Client: How does a binder grip a site where acidic side chains alternate with greasy ones along an exposed strand? My target is a cupin domain-containing protein from Actinomycetota.

Target sequence: MLTFAGLTLVVHADAAATGGVFSVIEELPPLSDTPLHVHQHEDEYFHAVEGEHVIRIGDREHRLAPGESVVAPRGTPHAQRRVVPGEGRILLVVAPAGLEGFFRRLADAEARGCLDDEARRAASAAYGITWLPDTDVEIEIGNHHRVEDELTDTPHRGPRPARPLL

Starting minibinder: MKFGRYKLRVRFNVWDGPLEDALERIAGYEFTEEDREAIKRKRFEARLALAAEYRRTDGRPSEEAIKRILKKYLEELLEELQ

This is the structural model for those sequences.
């Protein structure tokens, strides 16, 4: 059992157990949402064990009830959230094996009091994981003959979307 | 062109934002499902381009590079919604 940043994971099968072919990792409650990211090396199979999960893969959103599954192929940006925050249990099968090493490295760094932003970036780079954090930039588009207007693209919050700060 | 000159404050995120609604407001008509699919596809293409840039720069892309990437895909989107 691995813990870091309030997450609890169980590695059911790792590279040693499968000859490097796949790993089986379970995320236990309380679950956090997983930010947008890309795996360079692994395809990732998600299987909802308890609770409902929303998994965005590429340009599609997938709502998984218990017993349902979806695959995030390597190179495809994906993220996950729980329909009820903190609730649920989800099983990950990754192929090839290796992603468990990323989690083990972060858990070890936290246990040593060394889990900072640089440690997270170094671990992500070592395991081929690219995170796409929120970006708040101002961009001008269009031509000269219009009244300028402000448009904002922010995550939905609560029952109705809110206009962004800028 | 339906979409004139605008300043956009873009927050790139994993979930849908109000961009579709904001563009509908400026366009003056309700977007079809095809329009909304085009927006989703362009956001996905932008995510891929940003991911490549984040990987190339070891997680530290310049703001200029991010703006260039987002602007390119947003301009392509606006041409598609014509």
């Amino acid at each position: 059992m691995l813990t870091f940043a309030g997450l609890t994971l169980v590695v059911h099968a790792d590279a040693a157990a499968t000859g490097g072919v796949f790993s089986v990792i379970e995320e236990l409650p309380p679950l956090s949402d997983t930010p947008l990211h890309v795996h360079q090396h692994e395809d990732e199979y998600f299987h909802a064990v308890e609770g409902e999960h929303v998994i965005r893969i590429g340009d599609r959103e997938h709502r998984l009830a218990p017993g349902e599954s979806v695959v995030a192929p390597r190179g495809t940006p994906h993220a996950q959230r729980r329909v009820v925050p903190g609730e649920g249990r989800i099983l990950l099968v990754v192929a090839p094996a290796g992603l468990e090493g990323f989690f083990r490295r972060l858990a070890d760094a936290e246990a040593r009091g060394c889990l900072d932003d640089e440690a997270r970036r170094a671990a992500s780079a070592a395991y081929g994981i690219t995170w796409l954090p929120d970006t708040d930039v101002e961009i001008e588009i269009g031509n000269h003959h219009r009244v300028e207007d402000e448009l904002t693209d922010t995550p939905h919050r609560g029952p109705r979307p809110a206009r962004p700060l800028l | 062109m339906k979409f004139g000159r605008y300043k956009l404050r873009v927050r790139f995120n994993v979930w849908d934002g109000p961009l579709e609604d904001a563009l509908e407001r400026i366009a003056g008509y309700e977007f079809t499902e095809e329009d909304r699919e085009a927006i989703k596809r362009k956001r996905f293409e932008a995510r891929l381009a940003l991911a490549a840039e984040y990987r190339r720069t070891d997680g530290r892309p310049s703001e200029e590079a991010i703006k260039r990437i987002l602007k390119k895909y947003l301009e392509e989107l606006l041409e598609e919604l014509q």

Consultant: It has to satisfy backbone hydrogen bonds, cover hydrophobic groups and accommodate charges together. All structures and binding outcomes here are computed, not measured. Each trial is compared with the best design so far, the baseline.

Client: The first trial combines R5H and P18Y. Binder Arg5 forms a salt bridge with target Glu140, while Pro18 has no steady partner. What happens?

Consultant: Predicted affinity increases, and both mutations enter the baseline. His5 trades the salt bridge for contact with target His144 and Val147, and Tyr18 lies against target Pro155 and Arg157. Added packing may explain the gain, but neither mutation can be credited alone.

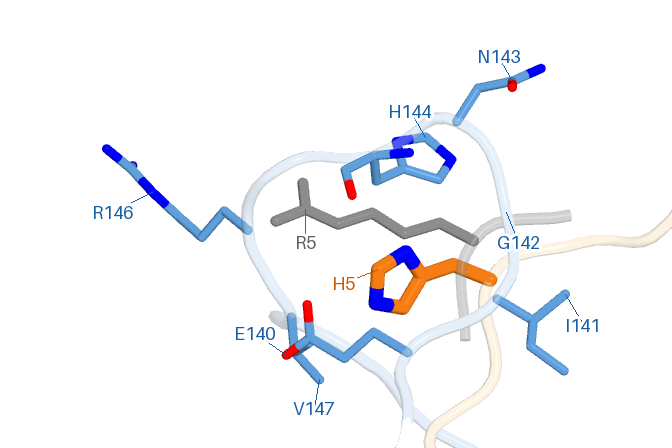
R5H near target Glu140, His144 and Val147, with the old side chain gray, the new one orange and target residues blue. These views use one predicted model apiece and draw its polar contacts as dashes; only those that persist from model to model count as bonds in the text.

Client: What about D21R? Asp21, in the binder's first helix, pairs with target Arg157.

Consultant: It is predicted to weaken binding. Arg21 finds no lasting contact, and binder Arg11 loses its salt bridge to target Asp136. Removing the negative partner of Arg157 is the likely cost.

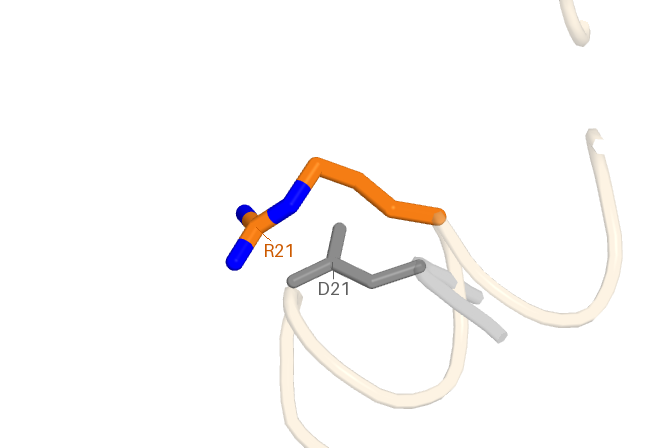
D21R, with the old binder superimposed on the new pose.

Client: And W15F? This binder loop tryptophan touches a broad target patch including Val54, Arg56, Ala79 and Arg81.

Consultant: That comes out far behind in the prediction. The variant has no reliable placement, so its contacts are unknown. Phenylalanine may be too small to cover the patch.

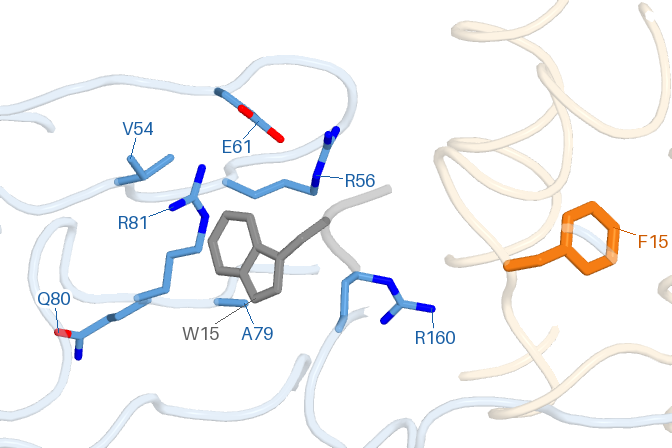
W15F overlaid on the baseline pose, near target Val54, Arg56, Ala79 and Arg81.

Client: K71L changes a third-helix lysine that touches target Ile139 and hydrogen-bonds to the backbone of Glu140. How does it fare?

Consultant: Predicted affinity decreases sharply, and no dependable complex emerges. Leucine offers hydrocarbon but cannot donate that hydrogen bond, which suggests the lysine's polar tip matters.

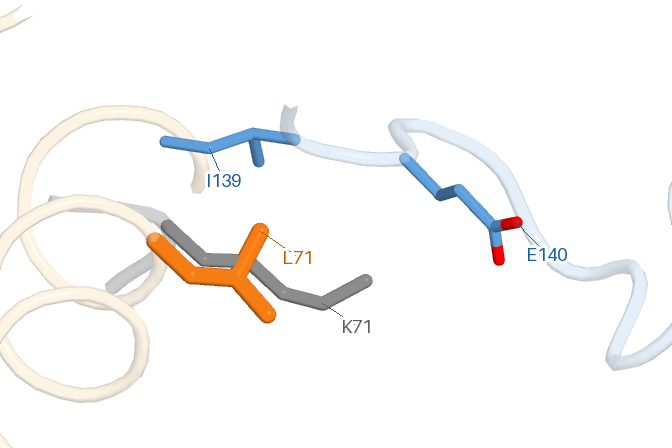
K71L overlaid on the baseline pose, beside target Ile139 and Glu140.

Client: Next are K40H and L48Y, in the second helix. Lys40 only grazes target Asp59 and Arg60, while Leu48 rests on target Pro77.

Consultant: The pair is predicted to be very damaging, leaving the binder's position uncertain. Tyrosine might crowd the proline, though losing the lysine's charge could also contribute.

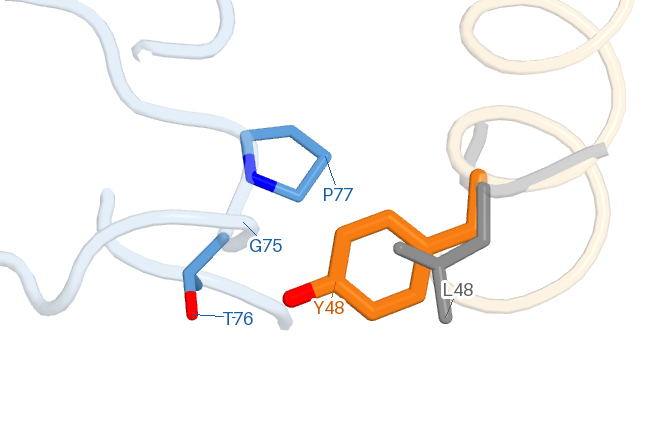
L48Y overlaid on the baseline pose, near target Gly75, Thr76 and Pro77.

Client: On the same helix, what about F44R with Y54L? Phe44 covers target Gly58 and Asp59, and Tyr54 meets target Pro133.

Consultant: Together they are predicted to weaken binding greatly. There is no trustworthy pose to inspect. Flat rings plausibly suit these target loops, but the two losses cannot be separated.

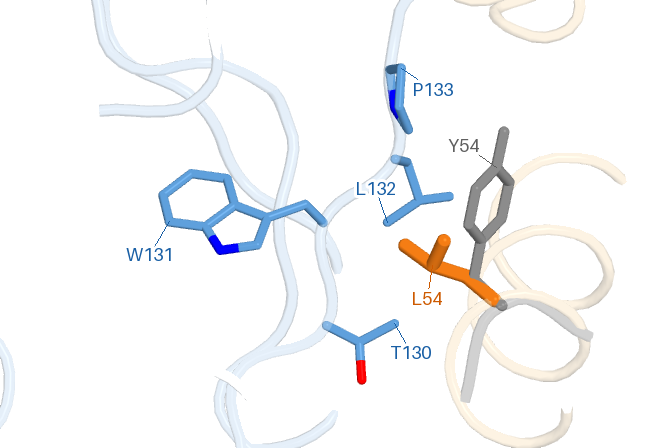
Y54L overlaid on the baseline pose, near target Leu132 and Pro133.

Client: Y18W enlarges the binder ring that lies against target Pro155 and Arg157. Does that matter?

Consultant: It is predicted to be tolerated, with no clear gain, so the baseline keeps Tyr18. Trp18 retains only Pro155, and binder Arg9 loses a backbone bond to target Asp153, while binder Leu74 gains contact with target Ile141. These changes may roughly cancel.

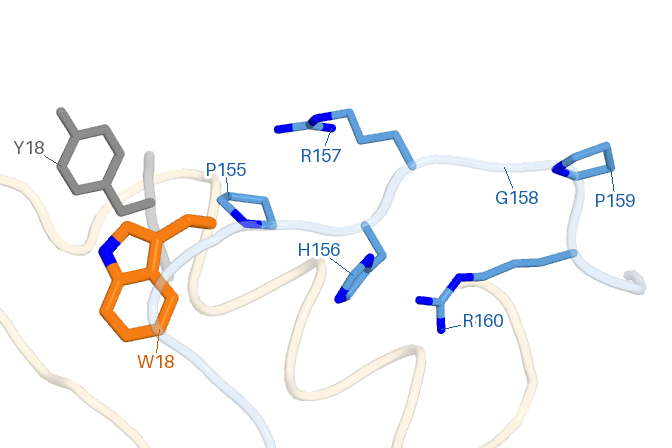
Y18W near target Pro155, His156 and Arg157.

Client: And R9V, on the binder's strand? Arg9 makes that backbone bond to Asp153, plus a salt bridge with target Asp136.

Consultant: This one comes out behind in the prediction. Val9 merely brushes the target around Asp136 to Glu138. Valine generally suits strands, but it probably lacks the reach and charge for these acidic neighbors.

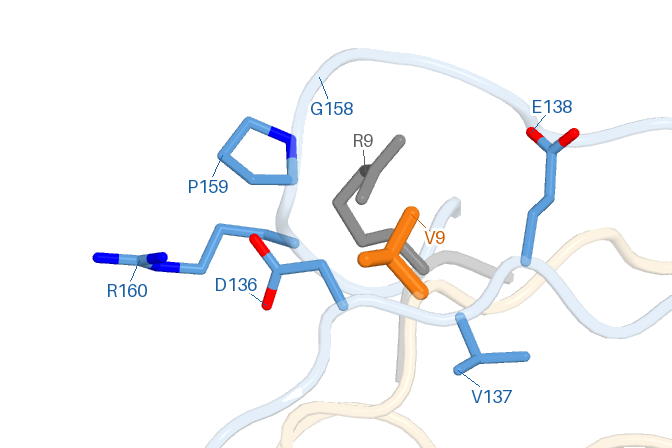
R9V near target Asp136, Val137 and Glu138, with the old binder superimposed on the new pose.

Client: How about V10E with E37L? Binder Val10 pairs its backbone with target Val137 and touches Ile139; binder Glu37 forms a salt bridge with target Arg60.

Consultant: Predicted affinity decreases steeply, with no settled binding arrangement. Placing a charge beside hydrophobic residues could be responsible, as could removing the salt bridge.

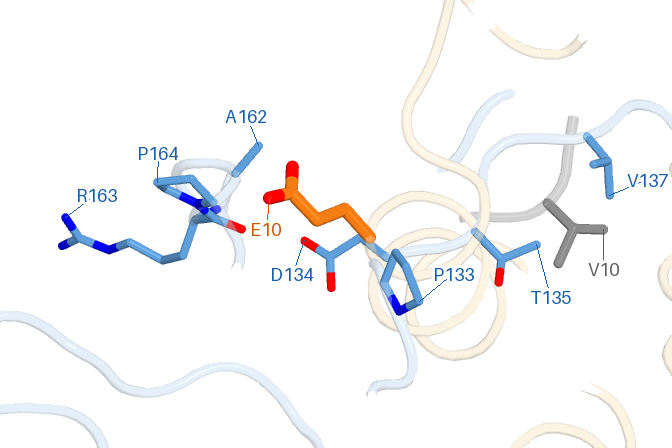
V10E overlaid on the baseline pose, near target Thr135 and Val137.

Client: Y6R alters a strand residue whose backbone bonds to target Ile141. What follows?

Consultant: The mutation is predicted to be severely damaging, and the binder cannot be placed with confidence. Arginine could make the same backbone bond, so that contact does not explain the result.

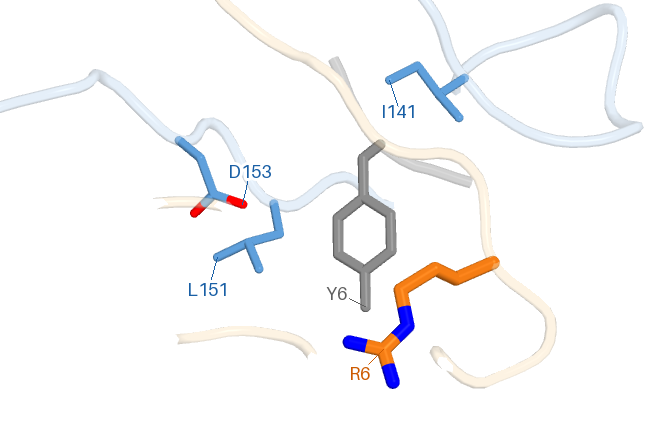
Y6R overlaid on the baseline pose, near target Ile141, Leu151 and Asp153.

Client: What does D21M do at the binder aspartate paired with target Arg157?

Consultant: It falls far behind in the prediction, without a credible pose. Like arginine, methionine removes the negative charge, supporting a role for the salt bridge. Why it fares worse than charge reversal is unclear.

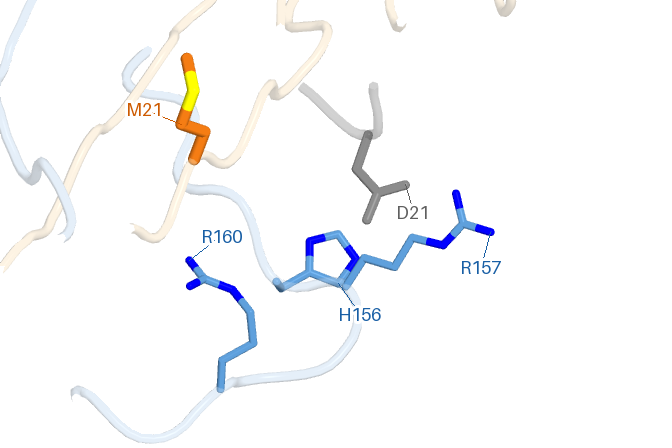
D21M overlaid on the baseline pose, near target His156, Arg157 and Arg160.

Client: Then N13S and Y18N? Binder Asn13 touches target Asp134, and Tyr18 still meets target Pro155 and Arg157.

Consultant: Predicted affinity is about unchanged, and the baseline stays. Ser13 hardly reaches Asp134, while Asn18 contacts target Thr154. Alongside Y18W, this suggests position 18 accepts quite different side chains.

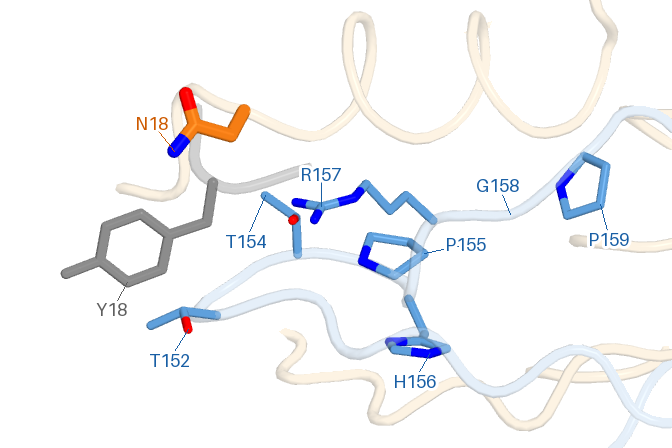
Y18N near target Thr154, Pro155 and Arg157.

Client: Consider H5R with F12T. Binder His5 touches target His144 and Val147; Phe12, just past the binder's strand, shares a backbone hydrogen bond with target Thr135.

Consultant: The combination is predicted to strengthen binding greatly and becomes the baseline. Arg5 regains the salt bridge with target Glu140. Thr12 keeps the backbone pairing, nestles against Thr135 and adds hydrogen bonds to the target backbone at Pro133 and Thr135, while its own backbone bonds to Asp134. A small hydroxyl-bearing residue seems well matched to this loop, although its effect is not isolated.

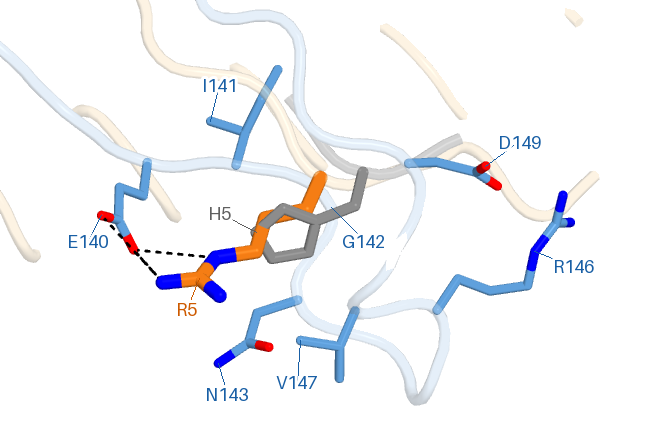
H5R near target Glu140, Gly142 and Val147.

Client: What of R47Q? Arg47, in the binder's second helix, touches target Leu36, bonds to the backbone of Gly58 and sits near Arg56.

Consultant: It is predicted to be advantageous and is carried forward. Gln47 keeps the Leu36 contact but gives up the hydrogen bond, and the backbone of binder Asn13 now bonds to target Arg56. Relief of charge repulsion is a plausible reason, though binder Arg43 now approaches Arg56.

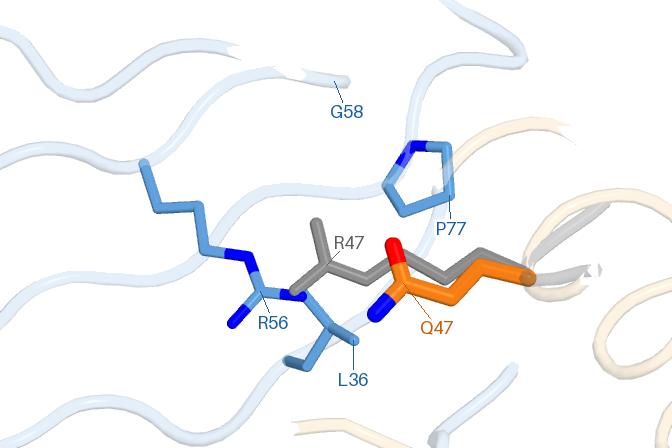
R47Q near target Leu36, Arg56 and Gly58.

Client: And Y6F with F44H? Binder Tyr6 pairs with target Ile141 and now touches Leu151; binder Phe44 spans target Gly58, Asp59, Thr76 and Pro77.

Consultant: Predicted affinity decreases, so neither is kept. The binder shifts, and Phe6 holds its backbone bond but leans on Ile141 instead of Leu151. His44 loses Thr76 and Pro77. The smaller, more polar histidine may cover that patch poorly, but either mutation could contribute.

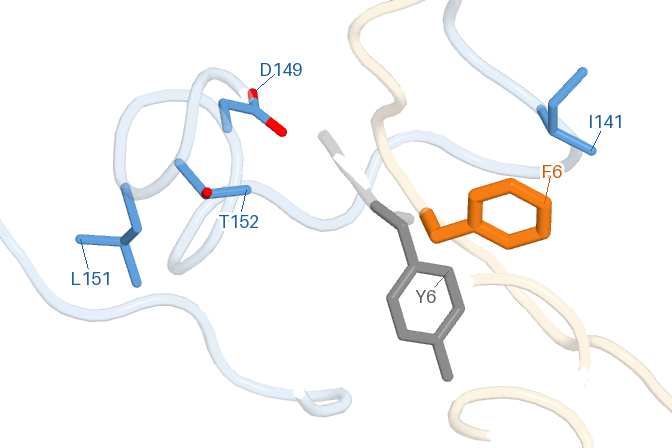
Y6F near target Ile141, Asp149 and Leu151.

Client: Which design is best overall?

Consultant: The one carrying F12T, P18Y and R47Q, which comes out far ahead of the start in the prediction, with a confidently modelled interface.

Final sequence: MKFGRYKLRVRTNVWDGYLEDALERIAGYEFTEEDREAIKRKRFEAQLALAAEYRRTDGRPSEEAIKRILKKYLEELLEELQ

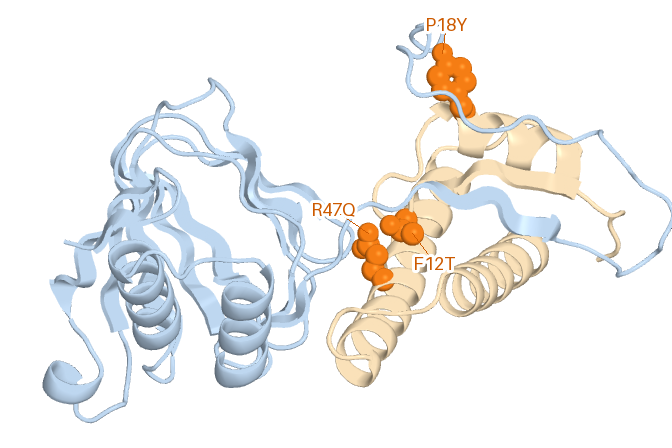
The final complex, with the target pale blue, the binder pale orange and side chains that differ from the start as orange spheres.

Client: So what does this target want from a binder?

Consultant: The predictions favor a binder strand whose Tyr6, Leu8 and Val10 pair with target Ile141, Ile139 and Val137, with arginines at 5, 9 and 11 meeting target Glu140, Asp136 and Asp134. Small polar residues at 12 and 13 hydrogen-bond to the adjoining target loop.

On the binder's helices, they favor rings at 44 and 54 and leucine at 48 against the target's proline-bearing loops, neutral glutamine at 47 near target Arg56, and lysine at 71 reaching the target backbone. They also favor keeping binder Trp15 and Asp21, although neither holds a steady contact in the final model. Position 18 is more forgiving.

They argue against stripping the charge from binder positions 9, 21 or 71, and against arginine at 6 or 47. Acid at 10, extra bulk at 48 and polar replacements at 44 also look risky, though that evidence comes only from paired mutations.